Client: The target is gamma-glutamylcyclotransferase from Maritalea.

Target sequence: MSTYFYFAYGSNLLNERLQNRCPTARPVANAFAPGYGVNFGKIGHDDHGGSGKGTIFKSDNANERVYGVVYEMHLEEASILDRIEGIHLTLPTTYIRDANFLVHTDAGDQFQTVTYIAEPDQTPPKPYQWYWALCLSGAIQNDLPKAHQEHLASFEHMPDPDPQRPGKLEAEMLLKKAGFDYLLGPEAA

Starting nanobody, numbered sequentially: QVQLVESGGGLVQAGGSLRLSCAASGFTFSDRIMYWYRQAPGKEREWVAAISMSGSSSRYADSVKGRFTISRDNAKNTVYLQMNSLKPEDTAVYYCNVRKGSRGGGAKNYWGQGTQVTVSA

The two are predicted to dock like this:
């Protein structure tokens, strides 16, 4: 079966989340992109409502790095992942697929990856707490550098205004299953 | 200092073609997704097309899909918009756009001054 590499830096950092949608996904390395930053500047749609979502951008600070996980994916799941990332939508806030995104490991290995990038919005909404928790839990689960975990943790987040959103309910189930429901904090009454 | 300079606009008859260029400076061009937007009189600026950093992927608004092609030359720091089968409703000022994300959140937007495209019946 032909495979490719996918670089995850957002909610798909949590293995259970990606594997729930793409069962063949296997983490193969922690990696980083030099000179890149991450924020929650992509505007979400559909199951994410109006949540800020993770995206990456070339930083003015050459020493900045975005950390993530390289997954090995079966090519048969490429269209599933593209649909999950909203590639089929024709909105200006939609992620663009990049098939030539180079990432590095601390050991000096390199991976040419597929990843999904939207340039951040100027004044994006805050991420919903459940989306932020997916990103942070994945960074913790994969032992990404502590400074990177602290950076993700530092972003303000907000309660999802829709308590019955399917994406929220799914995320909370996965966080609980993976032992990270403590990141959700006190529930809104 | 980020600079974006659009050129190639003009007056053209319906069914005709134009090629727009946007010369970029003041940032590492190959590190950025580049965008085209347009603004018709009395309307809000609307997205037209986007192209990935390497040029390997491109996206289009439904109103231009199949007629417009975005491309880039990273050696020349230039993004292009080839506009074919032009219609009077394509009449607008066309802008190229780049955004620079911030570590603390959000981004800064940069726009060119625009180039006028006028499509006559």
């Amino acid at each position: 079966m032909s495979t490719y590499f996918y670089f995850a830096y957002g909610s798909n950092l949590l293995n259970e989340r990606l594997q729930n949608r793409c069962p063949t996904a296997r983490p193969v390395a922690n990696a980083f992109a030099p000179g890149y930053g991450v924020n929650f500047g992509k505007i979400g749609h559909d199951d994410h409502g109006g949540s800020g979502k993770g995206t990456i951008f070339k930083s003015d600070n050459a020493n900045e790095r975005v950390y993530g996980v390289v997954y090995e994916m079966h090519l048969e799941e490429a269209s599933i992942l593209d649909r999950i990332e909203g590639i089929h939508l024709t909105l200006p806030t939609t992620y663009i697929r990049d098939a030539n995104f180079l990432v590095h490991t601390d050991a000096g290995d390199q991976f040419q990856t597929v990843t999904y990038i939207a340039e951040p919005d100027q004044t994006p909404p805050k991420p919903y707490q459940w989306y932020w928790a997916l990103c942070l839990s994945g960074a913790i689960q994969n032992d990404l550098p502590k400074a990177h975990q602290e950076h993700l943790a530092s972003f303000e987040h907000m309660p999802d205004p829709d308590p019955q959103r399917p994406g929220k309910l799914e995320a909370e189930m996965l966080l609980k299953k993976a032992g990270f429901d403590y990141l959700l904090g006190p529930e809104a009454a | 200092q980020v600079q974006l300079v659009e050129s190639g606009g003009g007056l053209v008859q319906a069914g005709g073609s134009l090629r727009l260029s946007c010369a970029a400076s003041g940032f590492t061009f190959s590190d950025r997704i580049m965008y085209w937007y347009r603004q018709a009189p009395g309307k809000e600026r609307e997205w037209v097309a986007a192209i990935s950093m390497s040029g390997s992927s491109s996206r289009y608004a439904d109103s231009v899909k199949g007629r417009f092609t975005i491309s880039r030359d990273n050696a020349k720091n230039t993004v292009y918009l080839q506009m074919n089968s032009l219609k009077p409703e394509d009449t607008a000022v066309y802008y190229c756009n780049v955004r620079k994300g911030s570590r603390g959140g959000g981004a800064k937007n940069y726009w060119g001054q625009g180039t006028q495209v006028t499509v006559s019946a």

Consultant: All structures and binding effects here come from computational prediction, not laboratory measurement.

Client: The first candidate is G101F, in the binder's CDR3, where glycine grazes target F57 and P120. Does it cost us any binding?

Consultant: Yes, predicted binding falls sharply, and no reliable pose emerges. The ring may not fit, or the loop may need glycine's flexibility.

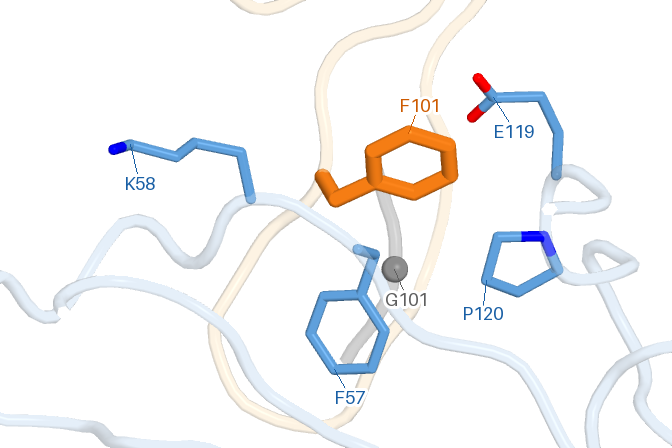
G101F near target F57 and P120, with the old side chain gray, the new one orange and target residues blue. Only one of the repeated predictions is pictured each time, with dashes for its possible hydrogen bonds; the text follows the consensus of the predictions, so the two can differ.

Client: In CDR1, I33 rests against target I96, I117 and E119, and its backbone hydrogen-bonds to E119. Hypothetically, would I33L make binding worse or better?

Consultant: Neither, by the prediction. Leucine keeps those contacts and adds target A118, so this patch seems to accept either hydrophobic shape.

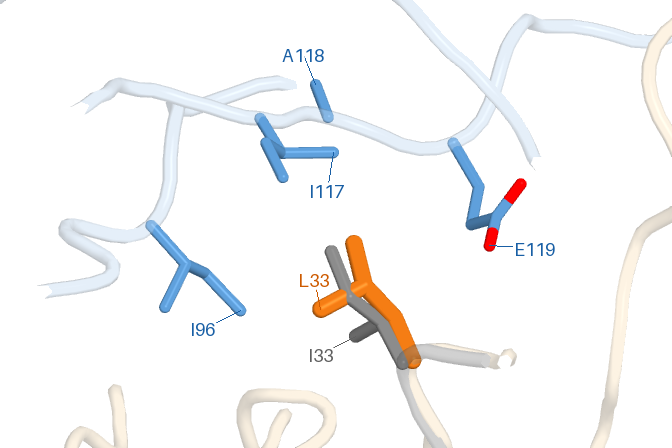
I33L with target I96, I117, A118 and E119.

Client: Suppose G101D and G104F were introduced together in CDR3, where G101 brushes target F57 and P120, and G104 brushes F155. What would happen?

Consultant: Binding would probably weaken. The aspartate hydrogen-bonds to target N39 and meets F57 and P120, while the phenylalanine lies against H151 and F155. Binder Y37 and R99 gain bonds to target E119, but I33 loses hold of it and R59 leaves target I96. The interface may be shifting, though neither mutation can be singled out.

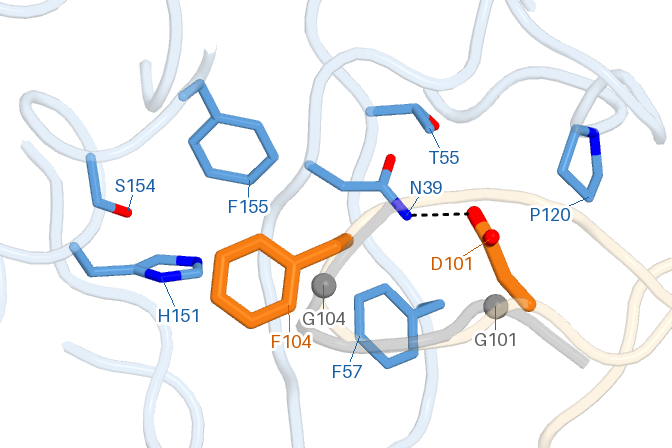
G101D and G104F with target N39, F57, P120, H151 and F155.

Client: CDR2's A50 just reaches target I96, while CDR3's R103 forms a salt bridge with target E64 and touches H151. Would A50W with R103Y likely compromise the hold?

Consultant: Yes, severely, in the prediction, leaving no dependable pose. Tryptophan could crowd the interface, and tyrosine gives up the charge pairing; either or both might be responsible.

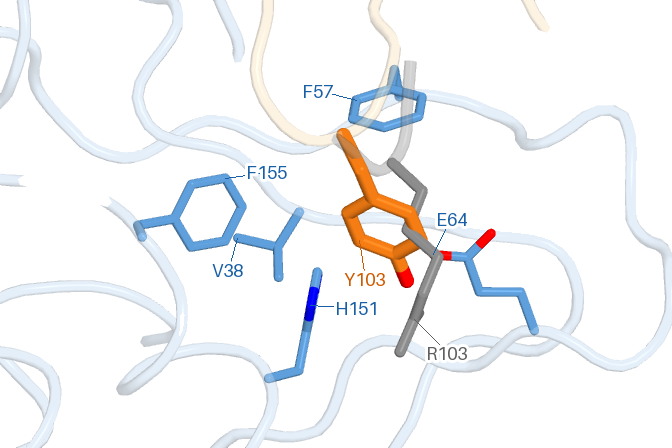
R103Y laid onto the earlier design's pose, near target E64, H151 and F155.

Client: CDR2's M53 lightly touches target Y36, D98 and I117. Does M53N compromise recognition?

Consultant: No, predicted recognition is essentially unaffected. Asparagine only skims target Y36 and D98, apparently trading one marginal contact for another.

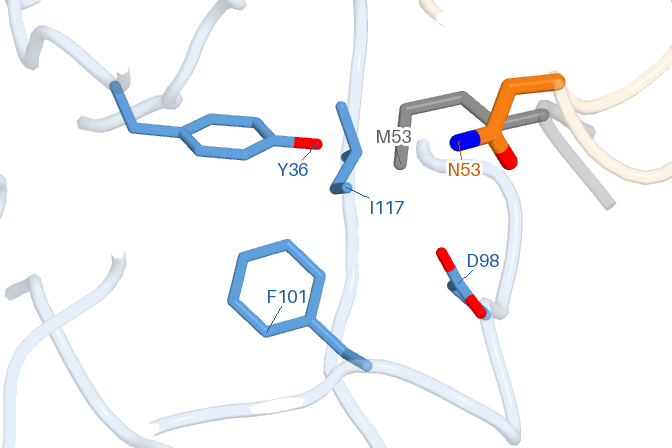
M53N with target Y36, D98 and I117.

Client: So if I introduce M53R in place of that loosely engaged methionine, does binding go down?

Consultant: No, predicted binding goes up. Arginine forms a salt bridge with target D98, hydrogen-bonds to Y36 and the N100 backbone, and leans on F101. Binder D31 also gains a salt bridge with target K58. A long, positive side chain seems suited to this acidic and aromatic spot. This becomes the running best.

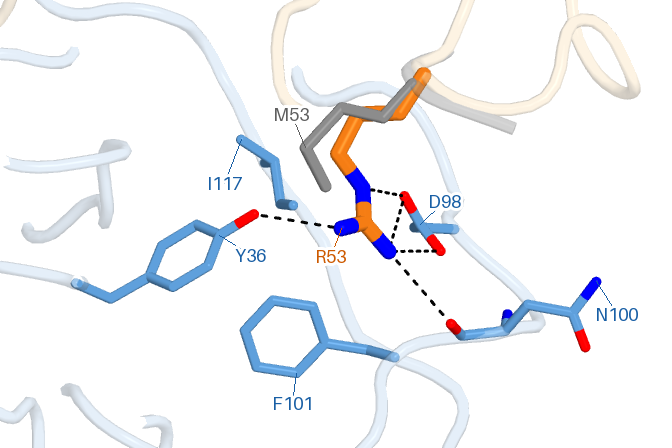
M53R with target Y36, D98, N100 and F101.

Client: With arginine now reaching target Y36, D98, N100 and F101, does R53K cost us anything?

Consultant: Yes, a great deal of predicted binding is lost. Lysine keeps the bonds to target Y36 and D98 but misses N100 and F101. Arginine's flat, branched tip probably matters beyond its charge, though the contacts don't explain so large a drop when methionine and asparagine were tolerated.

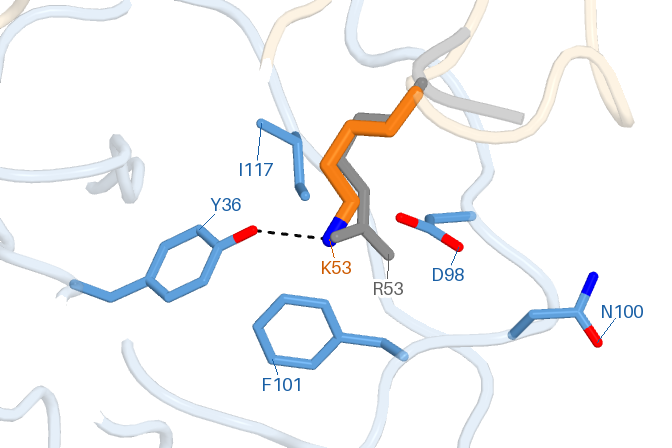
R53K with target Y36, D98, N100 and F101.

Client: CDR2's S56 has no consistent target contact. Would S56D make the running best worse or better?

Consultant: Better, according to the prediction. Aspartate hydrogen-bonds to target N100, plausibly adding a polar anchor, although binder R59 loses contact with target T94. S56D joins M53R in the running best.

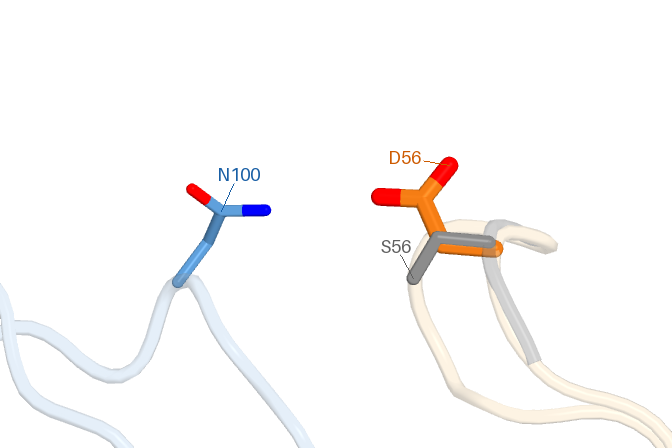
S56D with target N100.

Client: Next door, binder S57 hydrogen-bonds to the backbone of target R97. Suppose we introduce S57P?

Consultant: Probably little change in binding. Proline cannot donate that bond but settles against target I96, which may compensate. Serine stays.

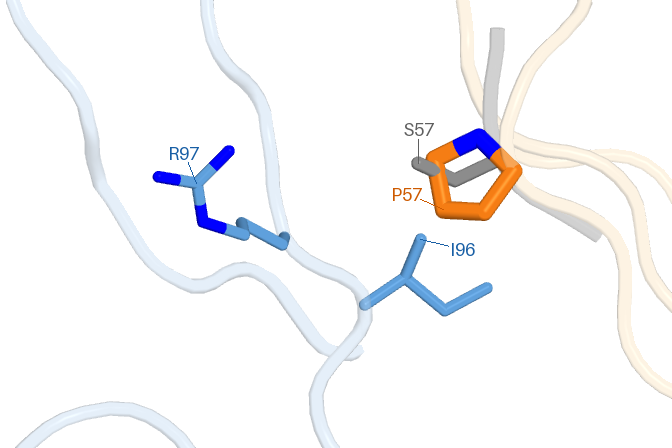
S57P with target I96 and R97.

Client: CDR2's S52 sits in slight contact with target I96 and R97. Would S52T likely loosen the binder's hold?

Consultant: Yes, the predicted hold is far weaker. Threonine presses on target I96, and binder S57 loses its bond to R97. Since S57P gives up that bond harmlessly, crowding by the extra methyl group is the likelier cause.

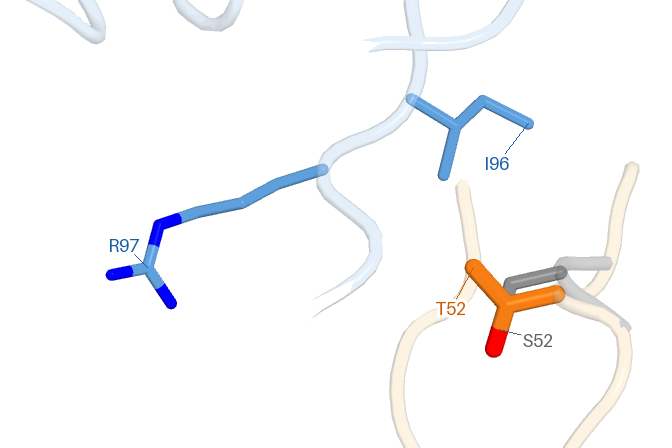
S52T with target I96 and R97.

Client: CDR3's R99 lies against target E119 and hydrogen-bonds to its backbone. Does R99L compromise recognition?

Consultant: Yes, predicted recognition suffers badly, with no trustworthy pose. Leucine's side chain offers neither hydrogen bonds nor positive charge, presumably a poor match for this acidic neighbor.

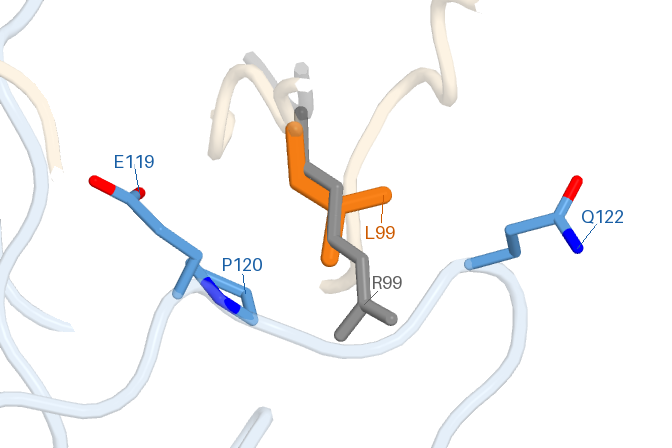
R99L with target E119, P120 and Q122.

Client: Binder I33 covers target I96 and I117 through E119, and G101 grazes target F57 and P120. If I introduce I33S with G101Y, does binding go down?

Consultant: Yes, it is predicted to drop steeply, and the pose is uncertain. Serine would sacrifice hydrophobic packing, but an aromatic ring at binder position 101 was damaging by itself, so I33S's share is unknown.

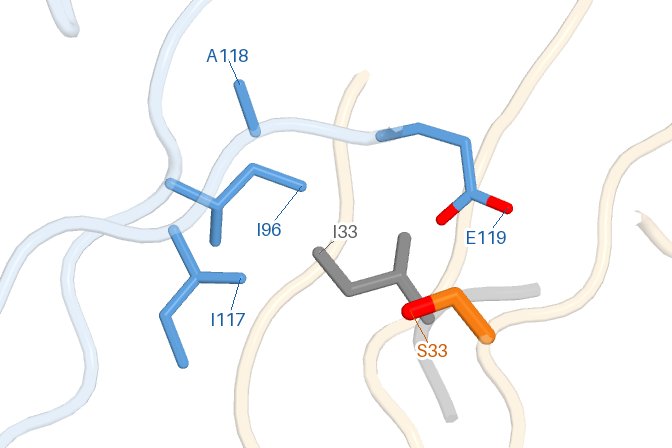
I33S with target I96, I117, A118 and E119.

Client: CDR2's R59 touches target I87 and bonds to its backbone, while CDR3's G105 skims target N39 and F155. Does R59I with G105Q cost us binding?

Consultant: No, it gains predicted binding. Isoleucine nestles against target T94 and I96. Glutamine hydrogen-bonds to the backbones of target F40 and P125 and contacts F40, P124 and F155. Binder D31 and G104 also gain hydrogen bonds to target Y36 and N39, respectively. Both nonpolar packing and glutamine's reach could help, so the credit can't be divided. Both enter the running best.

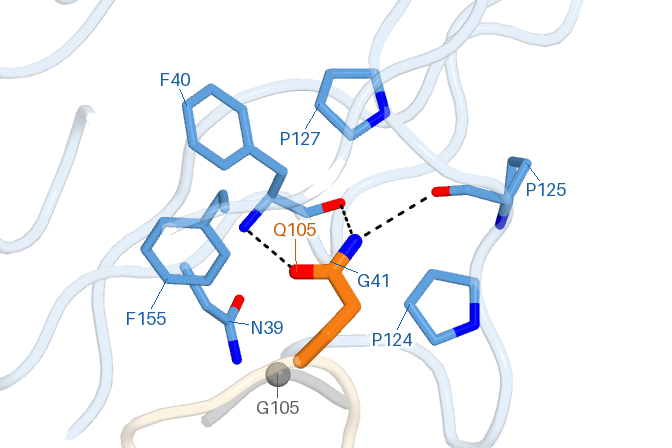
G105Q with target F40, P124, P125 and F155.

Client: CDR3's N109 hydrogen-bonds to target Q122. Hypothetically, would N109Y be worse or better?

Consultant: Neither; predicted binding is about level. Tyrosine rests on target D121 and Q122, and binder K100 packs against target D60. However, the Q122 hydrogen bond goes, along with those from binder G104 to N39 and Q105 to P125. Gains and losses seem to cancel, and asparagine stays.

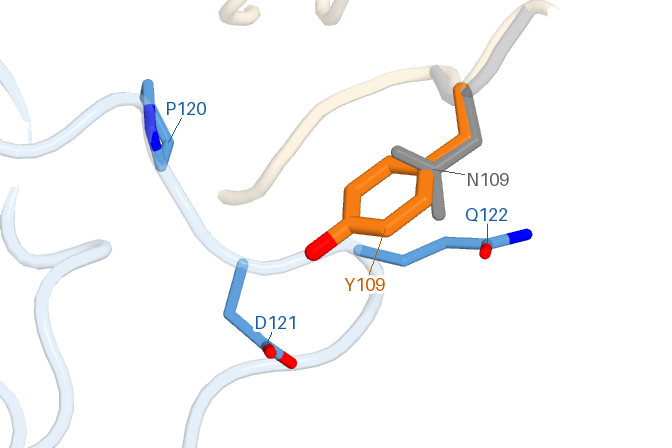
N109Y with target D121 and Q122.

Client: Suppose G101A were introduced, where the glycine lightly meets target F57 and P120. What then?

Consultant: Binding would probably weaken greatly. Alanine packs against both, but the backbones of binder S102 and G106 lose their bonds to target N39, and binder R32 loses its salt bridge with target D60. Every candidate replacing this glycine fares worse, suggesting that the loop needs its backbone freedom or minimal size.

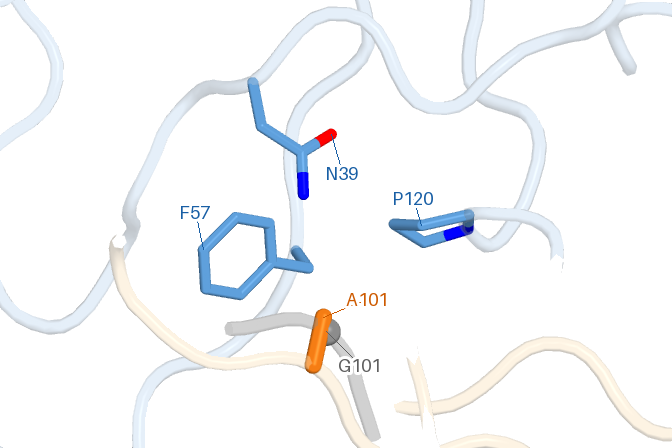
G101A with target N39, F57 and P120.

Client: Y35, at the end of CDR1, lies against target E119 and hydrogen-bonds to its backbone. Would Y35S likely compromise the hold?

Consultant: Yes, the predicted hold weakens. Serine still bonds to target E119, but the ring's packing disappears, as do hydrogen bonds to E119 from binder I33 and R99. New bonds to target N100 and P120 evidently don't compensate. The ring probably helps seat E119.

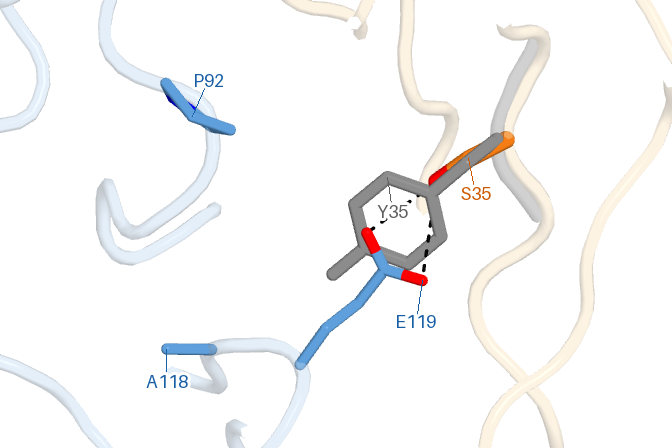
Y35S with target P92, A118 and E119.

Client: Which design comes out best overall?

Consultant: The one carrying M53R, S56D, R59I and G105Q. It is predicted to bind far better than the start, with a confidently modelled interface.

Final sequence: QVQLVESGGGLVQAGGSLRLSCAASGFTFSDRIMYWYRQAPGKEREWVAAISRSGDSSIYADSVKGRFTISRDNAKNTVYLQMNSLKPEDTAVYYCNVRKGSRGQGAKNYWGQGTQVTVSA

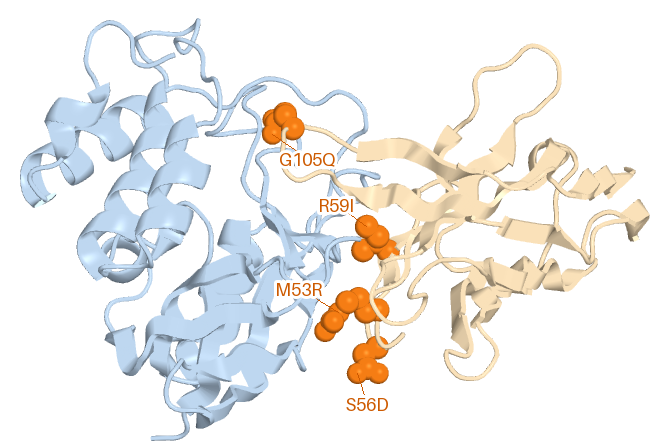
The final complex, with the target pale blue, the binder pale orange and side chains that differ from the start as orange spheres.

Client: What does this target want from a binder?

Consultant: The predictions favor isoleucine or leucine at binder position 33, over target I96 and I117, with Y35 and R99 holding target E119. In CDR2 they favor arginine at 53 facing target Y36 and D98, a small serine at 52, and aspartate at 56, although its bond to target N100 is absent from the final model. Binder I59 against target T94 and I96, and Q105 reaching target F40 and P125, are favored as a pair.

In CDR3, they favor keeping G101, which seems to let the loop's backbone meet target N39. The final model also has binder D31 paired with target K58, R32 and K100 with target D60, and R103 with target E64, plus framework W47 on target T90 through P92, though none was tested alone. Binder positions 57 and 109 tolerate the swaps tried. The predictions argue against replacing G101, and against threonine at 52, lysine at 53, leucine at 99, serine at 35, or A50W combined with R103Y.